# Mutating a minibinder against the protease Prp

The target was the ribosomal processing cysteine protease Prp from a Bacillota bacterium.

Target sequence: MTKIRLFFNGNDIIGFSAEGHTGFADRGEDIVCAAISVLTQTAVIGLQQELGLKVDVEIKDGLLQCRLPVQVDDRLWQQSQVILRVMYAGLRAILQEYGKQYLDIEEVEQCG

Starting minibinder sequence: DSKEVKKLIEIGEKYFDKIKKADDSKEAKKIAKEFIKELKKYVHSKFLDKIIDLFDEIDIDDDRLAKLLIKMLMEVALIIVAGELKAKSK

The predicted pose of the binder on its target:
């Protein structure tokens, strides 16, 4: 089971974390974990490589964490939000189809 | 079965190649929707209907970035369908 946290500042997604996945050293039946990994890793690639943003990325044992930088041009910021909202929508679709035994999503407001 | 999974992989390769050749994101979205319709021939899933809707939510000016997001959703769909077919063959 993977737990996703999305960090919000108002309507903007400013980061996310994914924890509890095993990096695909599983028994080969965890297609949901593979789909979650594609969504989250592709979002990071989009932010880092396509937009050139200096995102804060931490990858360690069962945890991926990603946070957007604080001073971003408005157009790049809007593009980052499209990337993150598509990732979130994909994760929600997975949750609705397969249930909480595979994926749980928490929205976290960042109050400073 | 493994024959159906091999056919899915071939379909995937064909459609990903079409995405590479697409001139803009509008064409890429059309190709991606056709790909999902092909996947629906193998598995009945409300998930695939949700994926089709998500292509329309990709509203950005940058065609390269739009194609990246479209391919991301196509890869997710392929993984899910291929995995469900493998589960049926057990």

All structures and effects on binding described here came from computational prediction, not from experiments.

## Helix 4 and the loop before it

The first variant changed the binder's M to A at position 72, V to A at position 76 and E to D at position 84, and was predicted to improve binding. All three sit in helix 4. M72 had lain against target L39, T42 and V86, and V76 against target V38 and L39. The alanines kept only T42 and L39, respectively, while D84 preserved a hydrogen bond to target Y98. Smaller side chains may have let the helix settle closer, since binder I79 now reached target I31, though no single mutation could take the credit. This became the running best.

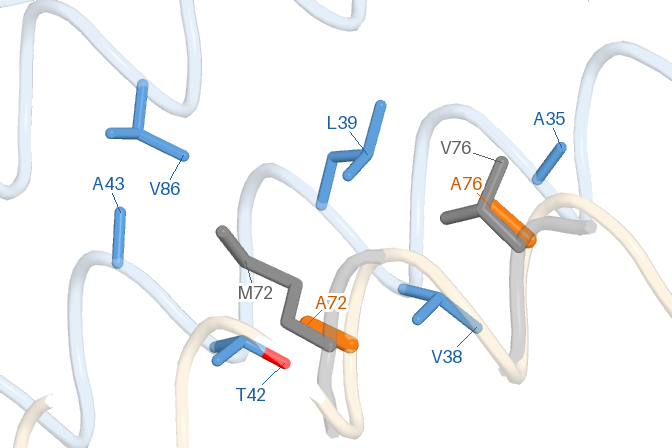
M to A at position 72 and V to A at position 76 near target V38, L39, T42 and V86, with old side chains gray, new ones orange and target residues blue. Each close-up shows one of several predicted models, with close polar atoms joined by dashes; a bond that most other predictions lack is treated as absent in the text.

The calculation disfavored the next pair, R to S at position 64 and K to Q at position 90. In helix 4, R64 had only grazed target E50, and serine formed a hydrogen bond to it. At the binder's tail, glutamine removed a positive charge near target R27. Both looked reasonable locally, but losing arginine's charge beside an acidic residue may have cost more than they gained.

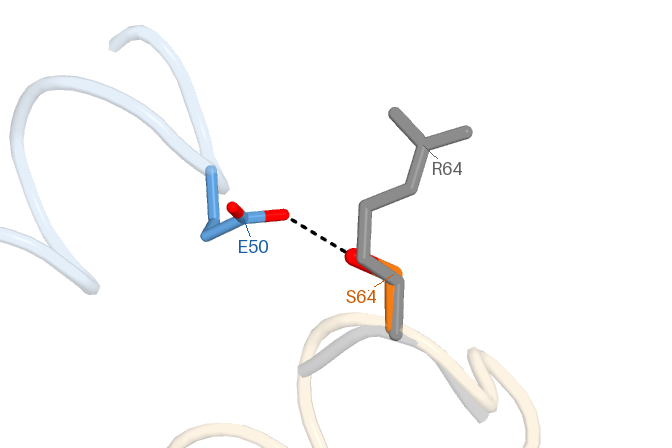
R to S at position 64, beside target E50.

D to W at position 61, in the loop before helix 4, was predicted to impair binding severely. The aspartate had no lasting target contact, yet with tryptophan the binder could not be placed reliably. A bulky aromatic ring may have been hard to accommodate in this polar loop.

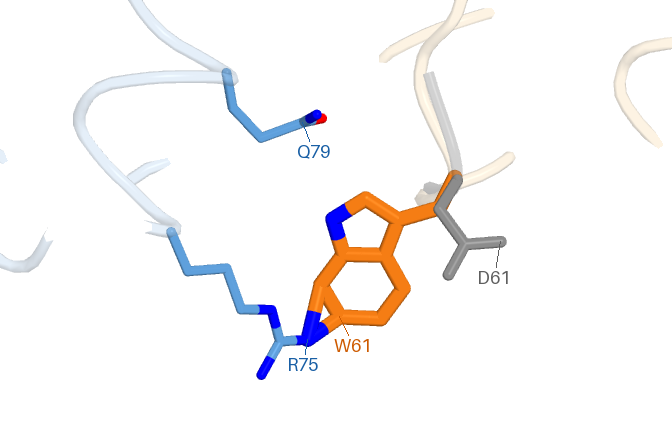
D to W at position 61, near target R75 and Q79.

Next door, I to T at position 60 was predicted to be helpful. Isoleucine had rested against target V82, whereas threonine made a hydrogen bond to target Q79, and binder L65 also came into contact with Q79. Threonine keeps a branched shape while adding a hydroxyl, which probably suited this boundary between nonpolar and polar surface. The mutation was carried forward.

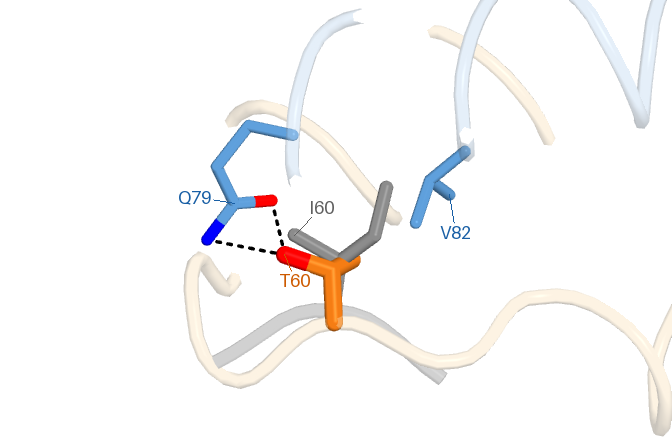
I to T at position 60, with target Q79 and V82.

## The facing surfaces of helices 3 and 4

Combining L to Y at position 54 with A to T at position 87 was predicted to impair binding. In helix 3, L54 had leaned on target A89. Tyrosine kept that contact, reached target A93 and formed a hydrogen bond to the A89 backbone. Position 87 stayed clear of the target with either residue. The added contacts did not explain the setback, and the running best stood.

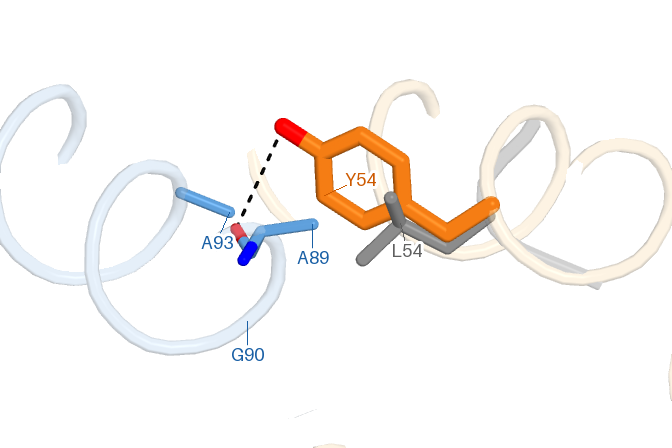
L to Y at position 54, facing target A89, G90 and A93.

L to V at position 65, in helix 4, was favored by the calculation. Leucine had touched target E50, Q79 and I83, while valine retained only the nonpolar I83. Binder D62 also ceased to lie near the like charge of target E50. The shorter side chain may have eased crowding against polar groups, and this variant became the running best.

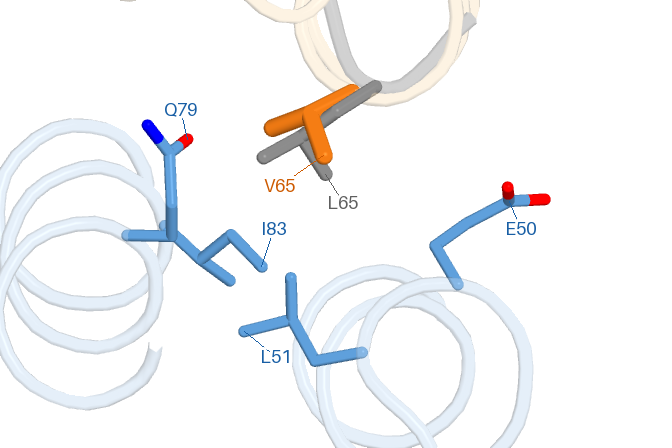
L to V at position 65, among target E50, L51, Q79 and I83.

A variant with L to Y at position 73, E to L at position 75 and D to N at position 84 was predicted to be harmful. Y73 kept leucine's contact with target V86, added target L39 and made a hydrogen bond to the V86 backbone. L75 met target V38 more fully than glutamate had. However, N84 lacked the hydrogen bond to target Y98, and binder A76 parted from target L39. Either loss could have outweighed the gains, and none of the mutations was kept.

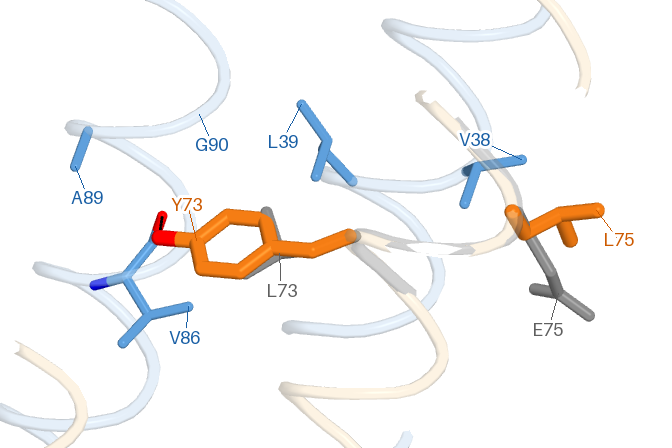
L to Y at position 73 and E to L at position 75, near target V38, L39 and V86.

K to P at position 46, together with L to N at position 54, was also disfavored. Position 46 only brushed target E97 before and after. N54 traded leucine's nonpolar contact with target A89 for a hydrogen bond to the backbone of target V86. Binder I58 gained contact with V86, but binder T60 lost its bond to target Q79. A polar group may have suited this patch poorly, although the proline could also have disturbed helix 3.

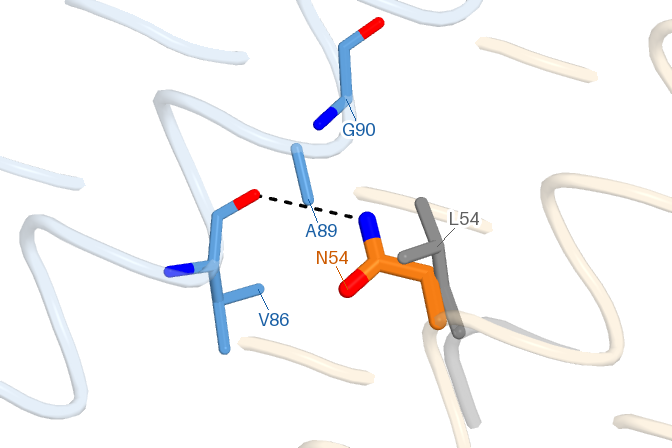
L to N at position 54, near target V86, A89 and G90.

For K to R at position 50, L to F at position 69 and I to M at position 79, the prediction was a severe impairment of binding. Binder K50 had contacted target A93 and Q96, L69 had sat against target I83 and V86, and I79 had covered target I31, A34 and A35. The variant yielded no trustworthy bound arrangement, so new contacts could not be read. Crowding by phenylalanine in the middle of the interface was one possible cause.

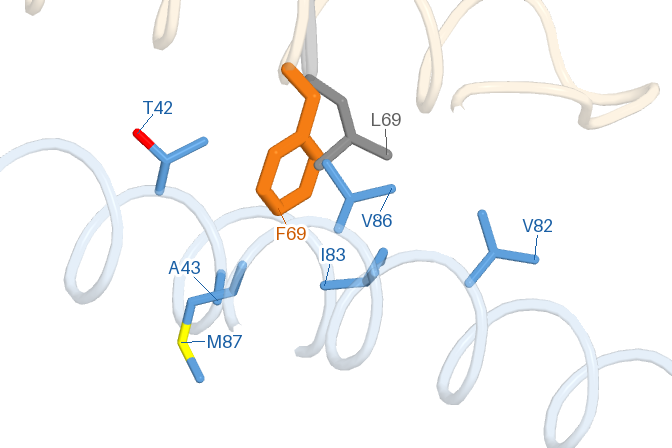
L to F at position 69, surrounded by target T42, V82, I83 and V86.

The calculation strongly disfavored L to A at position 54, L to I at position 69 and E to L at position 75. A54 scarcely reached target A89. I69 added target V82 to leucine's contacts, and L75 again lay against target V38. Binder I58 and D62 picked up target V86 and Q79, respectively, but the bond from binder T60 to Q79 disappeared. Thinner coverage of A89 may have contributed, though the mutations were not separated.

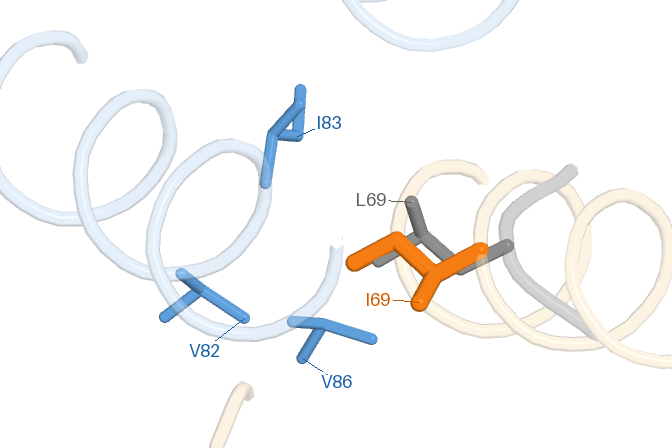
L to I at position 69, against target V82, I83 and V86.

## The two ends of the interface

V to H at position 43 with D to E at position 84 was predicted to improve binding. Position 43, in a binder loop, made no persistent target contact either way. Restoring the original glutamate at 84 kept the hydrogen bond to target Y98 and added contact with target I31, which binder I80 now touched too. Glutamate's extra methylene offered a plausible explanation, although an indirect effect of histidine remained possible. Both mutations entered the running best.

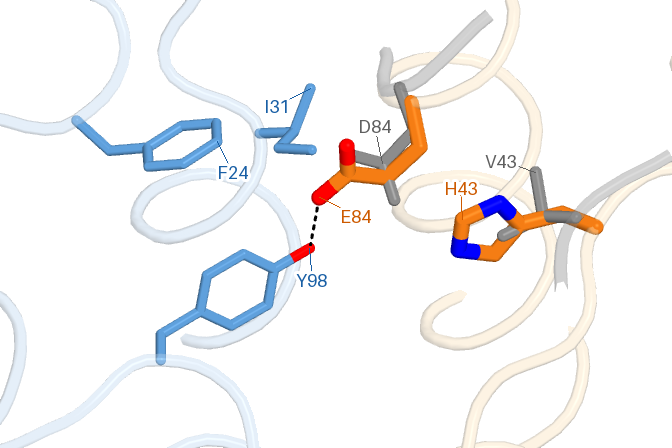
D to E at position 84 and V to H at position 43, shown with target F24, I31 and Y98.

H to P at position 44 plus K to N at position 50 was predicted to be harmless, with no clear gain. Loop position 44 remained out of contact. N50 exchanged lysine's contact with target A93 for a hydrogen bond to target Q96, while binder I79 lost target A35. These changes may have roughly balanced, and the pair was not adopted.

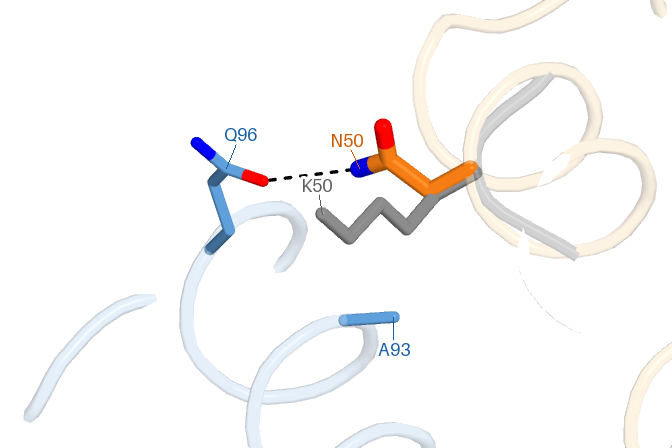
K to N at position 50, beside target A93 and Q96.

L to I at position 54 left predicted binding about the same. Isoleucine met target A89 as leucine had. Given the poorer variants containing Y, N or A here, this suggested a preference for a medium-sized aliphatic side chain, though each of those had carried other mutations. Leucine stayed.

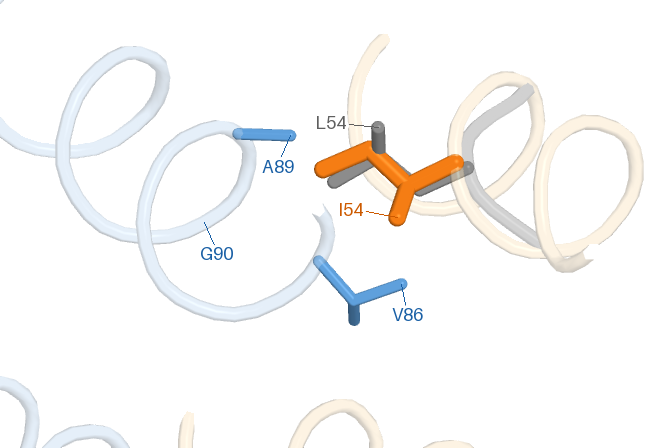
L to I at position 54, near target V86, A89 and G90.

I to V at position 79 was predicted to impair binding. Isoleucine had spanned target I31, A34 and A35, but valine reached only A34. Unlike at position 65, shortening this side chain gave up only nonpolar contacts, which probably explained the cost. Isoleucine was retained.

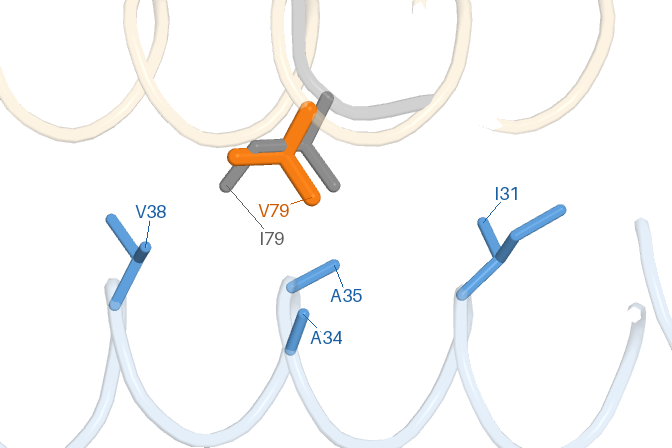
I to V at position 79, facing target I31, A34, A35 and V38.

## The loops and the far end of helix 4

The calculation was indifferent to A to G at position 32, D to E at position 59 and D to S at position 62. Position 32, in helix 2, lay away from the target. Loop position 59 skimmed target V82 with either residue, and serine at 62 kept only aspartate's faint contact with target Q79. Binder D61 took over the hydrogen bond to Q79 from T60, perhaps compensating for it, and binder E75 lost target V38. The running best was unchanged.

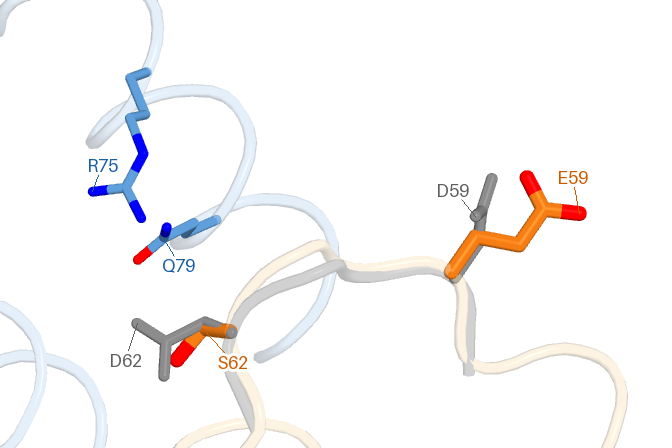
D to S at position 62 and D to E at position 59, shown with target R75 and Q79.

S to Q at position 45, I to E at position 79 and G to P at position 83 were together predicted to be very harmful. Q45 lost serine's light touch on target E97. E79 put a charge against target A34 and A35 and no longer reached target I31. P83 pressed against I31, which glycine had hardly met, while binder I80 and E84 lost that residue and E84 lost its bond to target Y98. A charge on a nonpolar patch and a proline within helix 4 were both plausible causes.

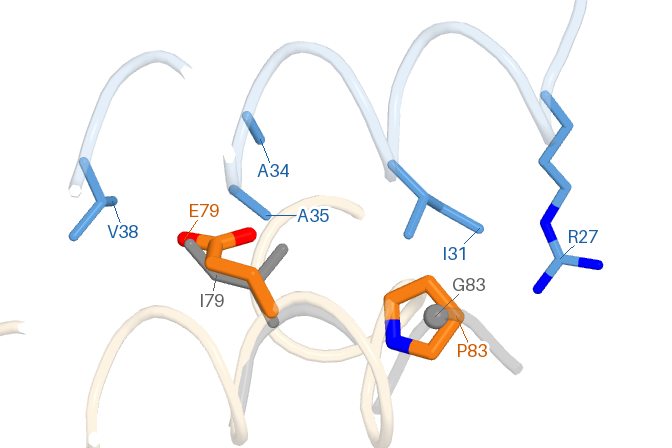
I to E at position 79 and G to P at position 83, near target R27, I31, A34 and A35.

Predicted binding also fell sharply with S to D at position 45 and D to P at position 61. In the running best, D61 now formed a salt bridge with target R75, which proline could not make. D45 lost the weak contact with target E97, and binder L69 left target V82. New contacts from binder H44 to target E97 and from binder I80 to target I94 did not compensate. Since tryptophan at 61 had also fared badly, aspartate may have supported the loop's shape as well as supplying charge.

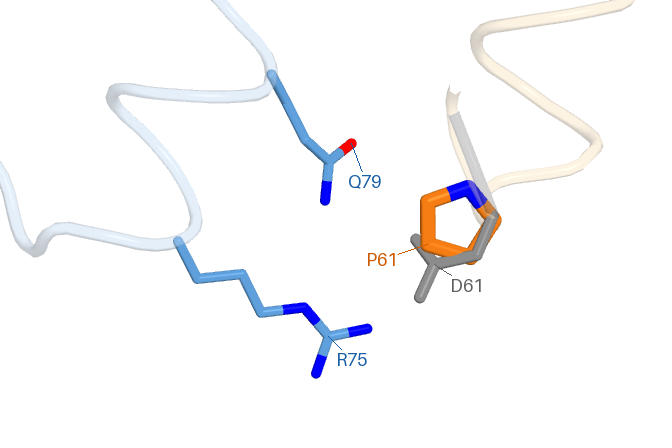
D to P at position 61, near target R75 and Q79.

On its own, D to S at position 62 was predicted to be harmless but no better. Aspartate had been at the fringe of target R75 and Q79, and serine stayed marginally in touch with Q79. This acidic residue apparently mattered little, and the mutation was not kept.

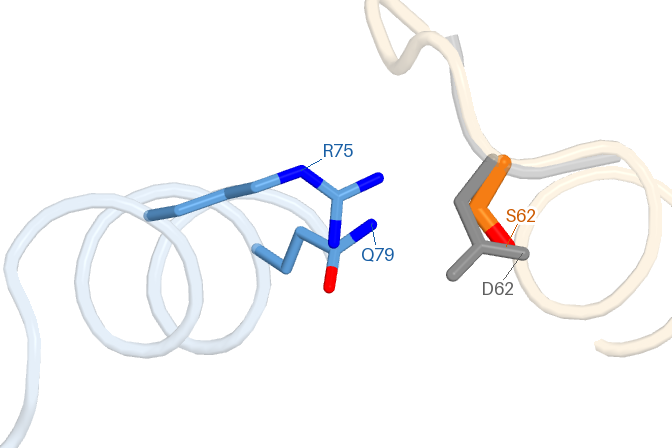
D to S at position 62, beside target R75 and Q79.

## What the predictions favor against Prp

The best design overall carried V to H at position 43, I to T at 60, L to V at 65, M to A at 72 and V to A at 76, with position 84 back at glutamate. The calculation strongly favored it over the starting design and modelled its interface with confidence.

Final sequence: DSKEVKKLIEIGEKYFDKIKKADDSKEAKKIAKEFIKELKKYHHSKFLDKIIDLFDEIDTDDDRVAKLLIKALMEAALIIVAGELKAKSK

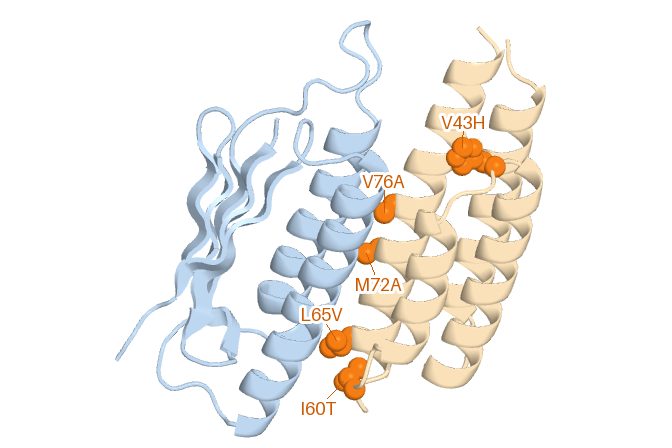
The final complex, with the target pale blue, the binder pale orange and side chains that differ from the start as orange spheres.

The predictions favored a closely fitted, largely nonpolar helix 4. Binder V65, L69 and L73 covered target V82, I83 and V86, while L68 and the small A72 and A76 faced target L39 and T42. Binder I79 and I80 covered the patch around target I31 and A35, with position 79 preferring isoleucine to valine. From helix 3, F47 lay against target A93, I94 and E97, and position 54 accepted leucine or isoleucine against target A89.

At the edges, the favored design paired polar groups: binder T60 with target Q79, D61 with target R75, R64 with target E50, and E84 with target Y98. The calculations argued against tryptophan at 61 and shortening I79. Less directly, because other mutations came along, they argued against aromatic residues at 54, 69 and 73, a charge at 79, and proline at 61 or 83. Extra contacts alone were a poor guide, and the predictions favored side chains matched to both the room and the polarity of each site.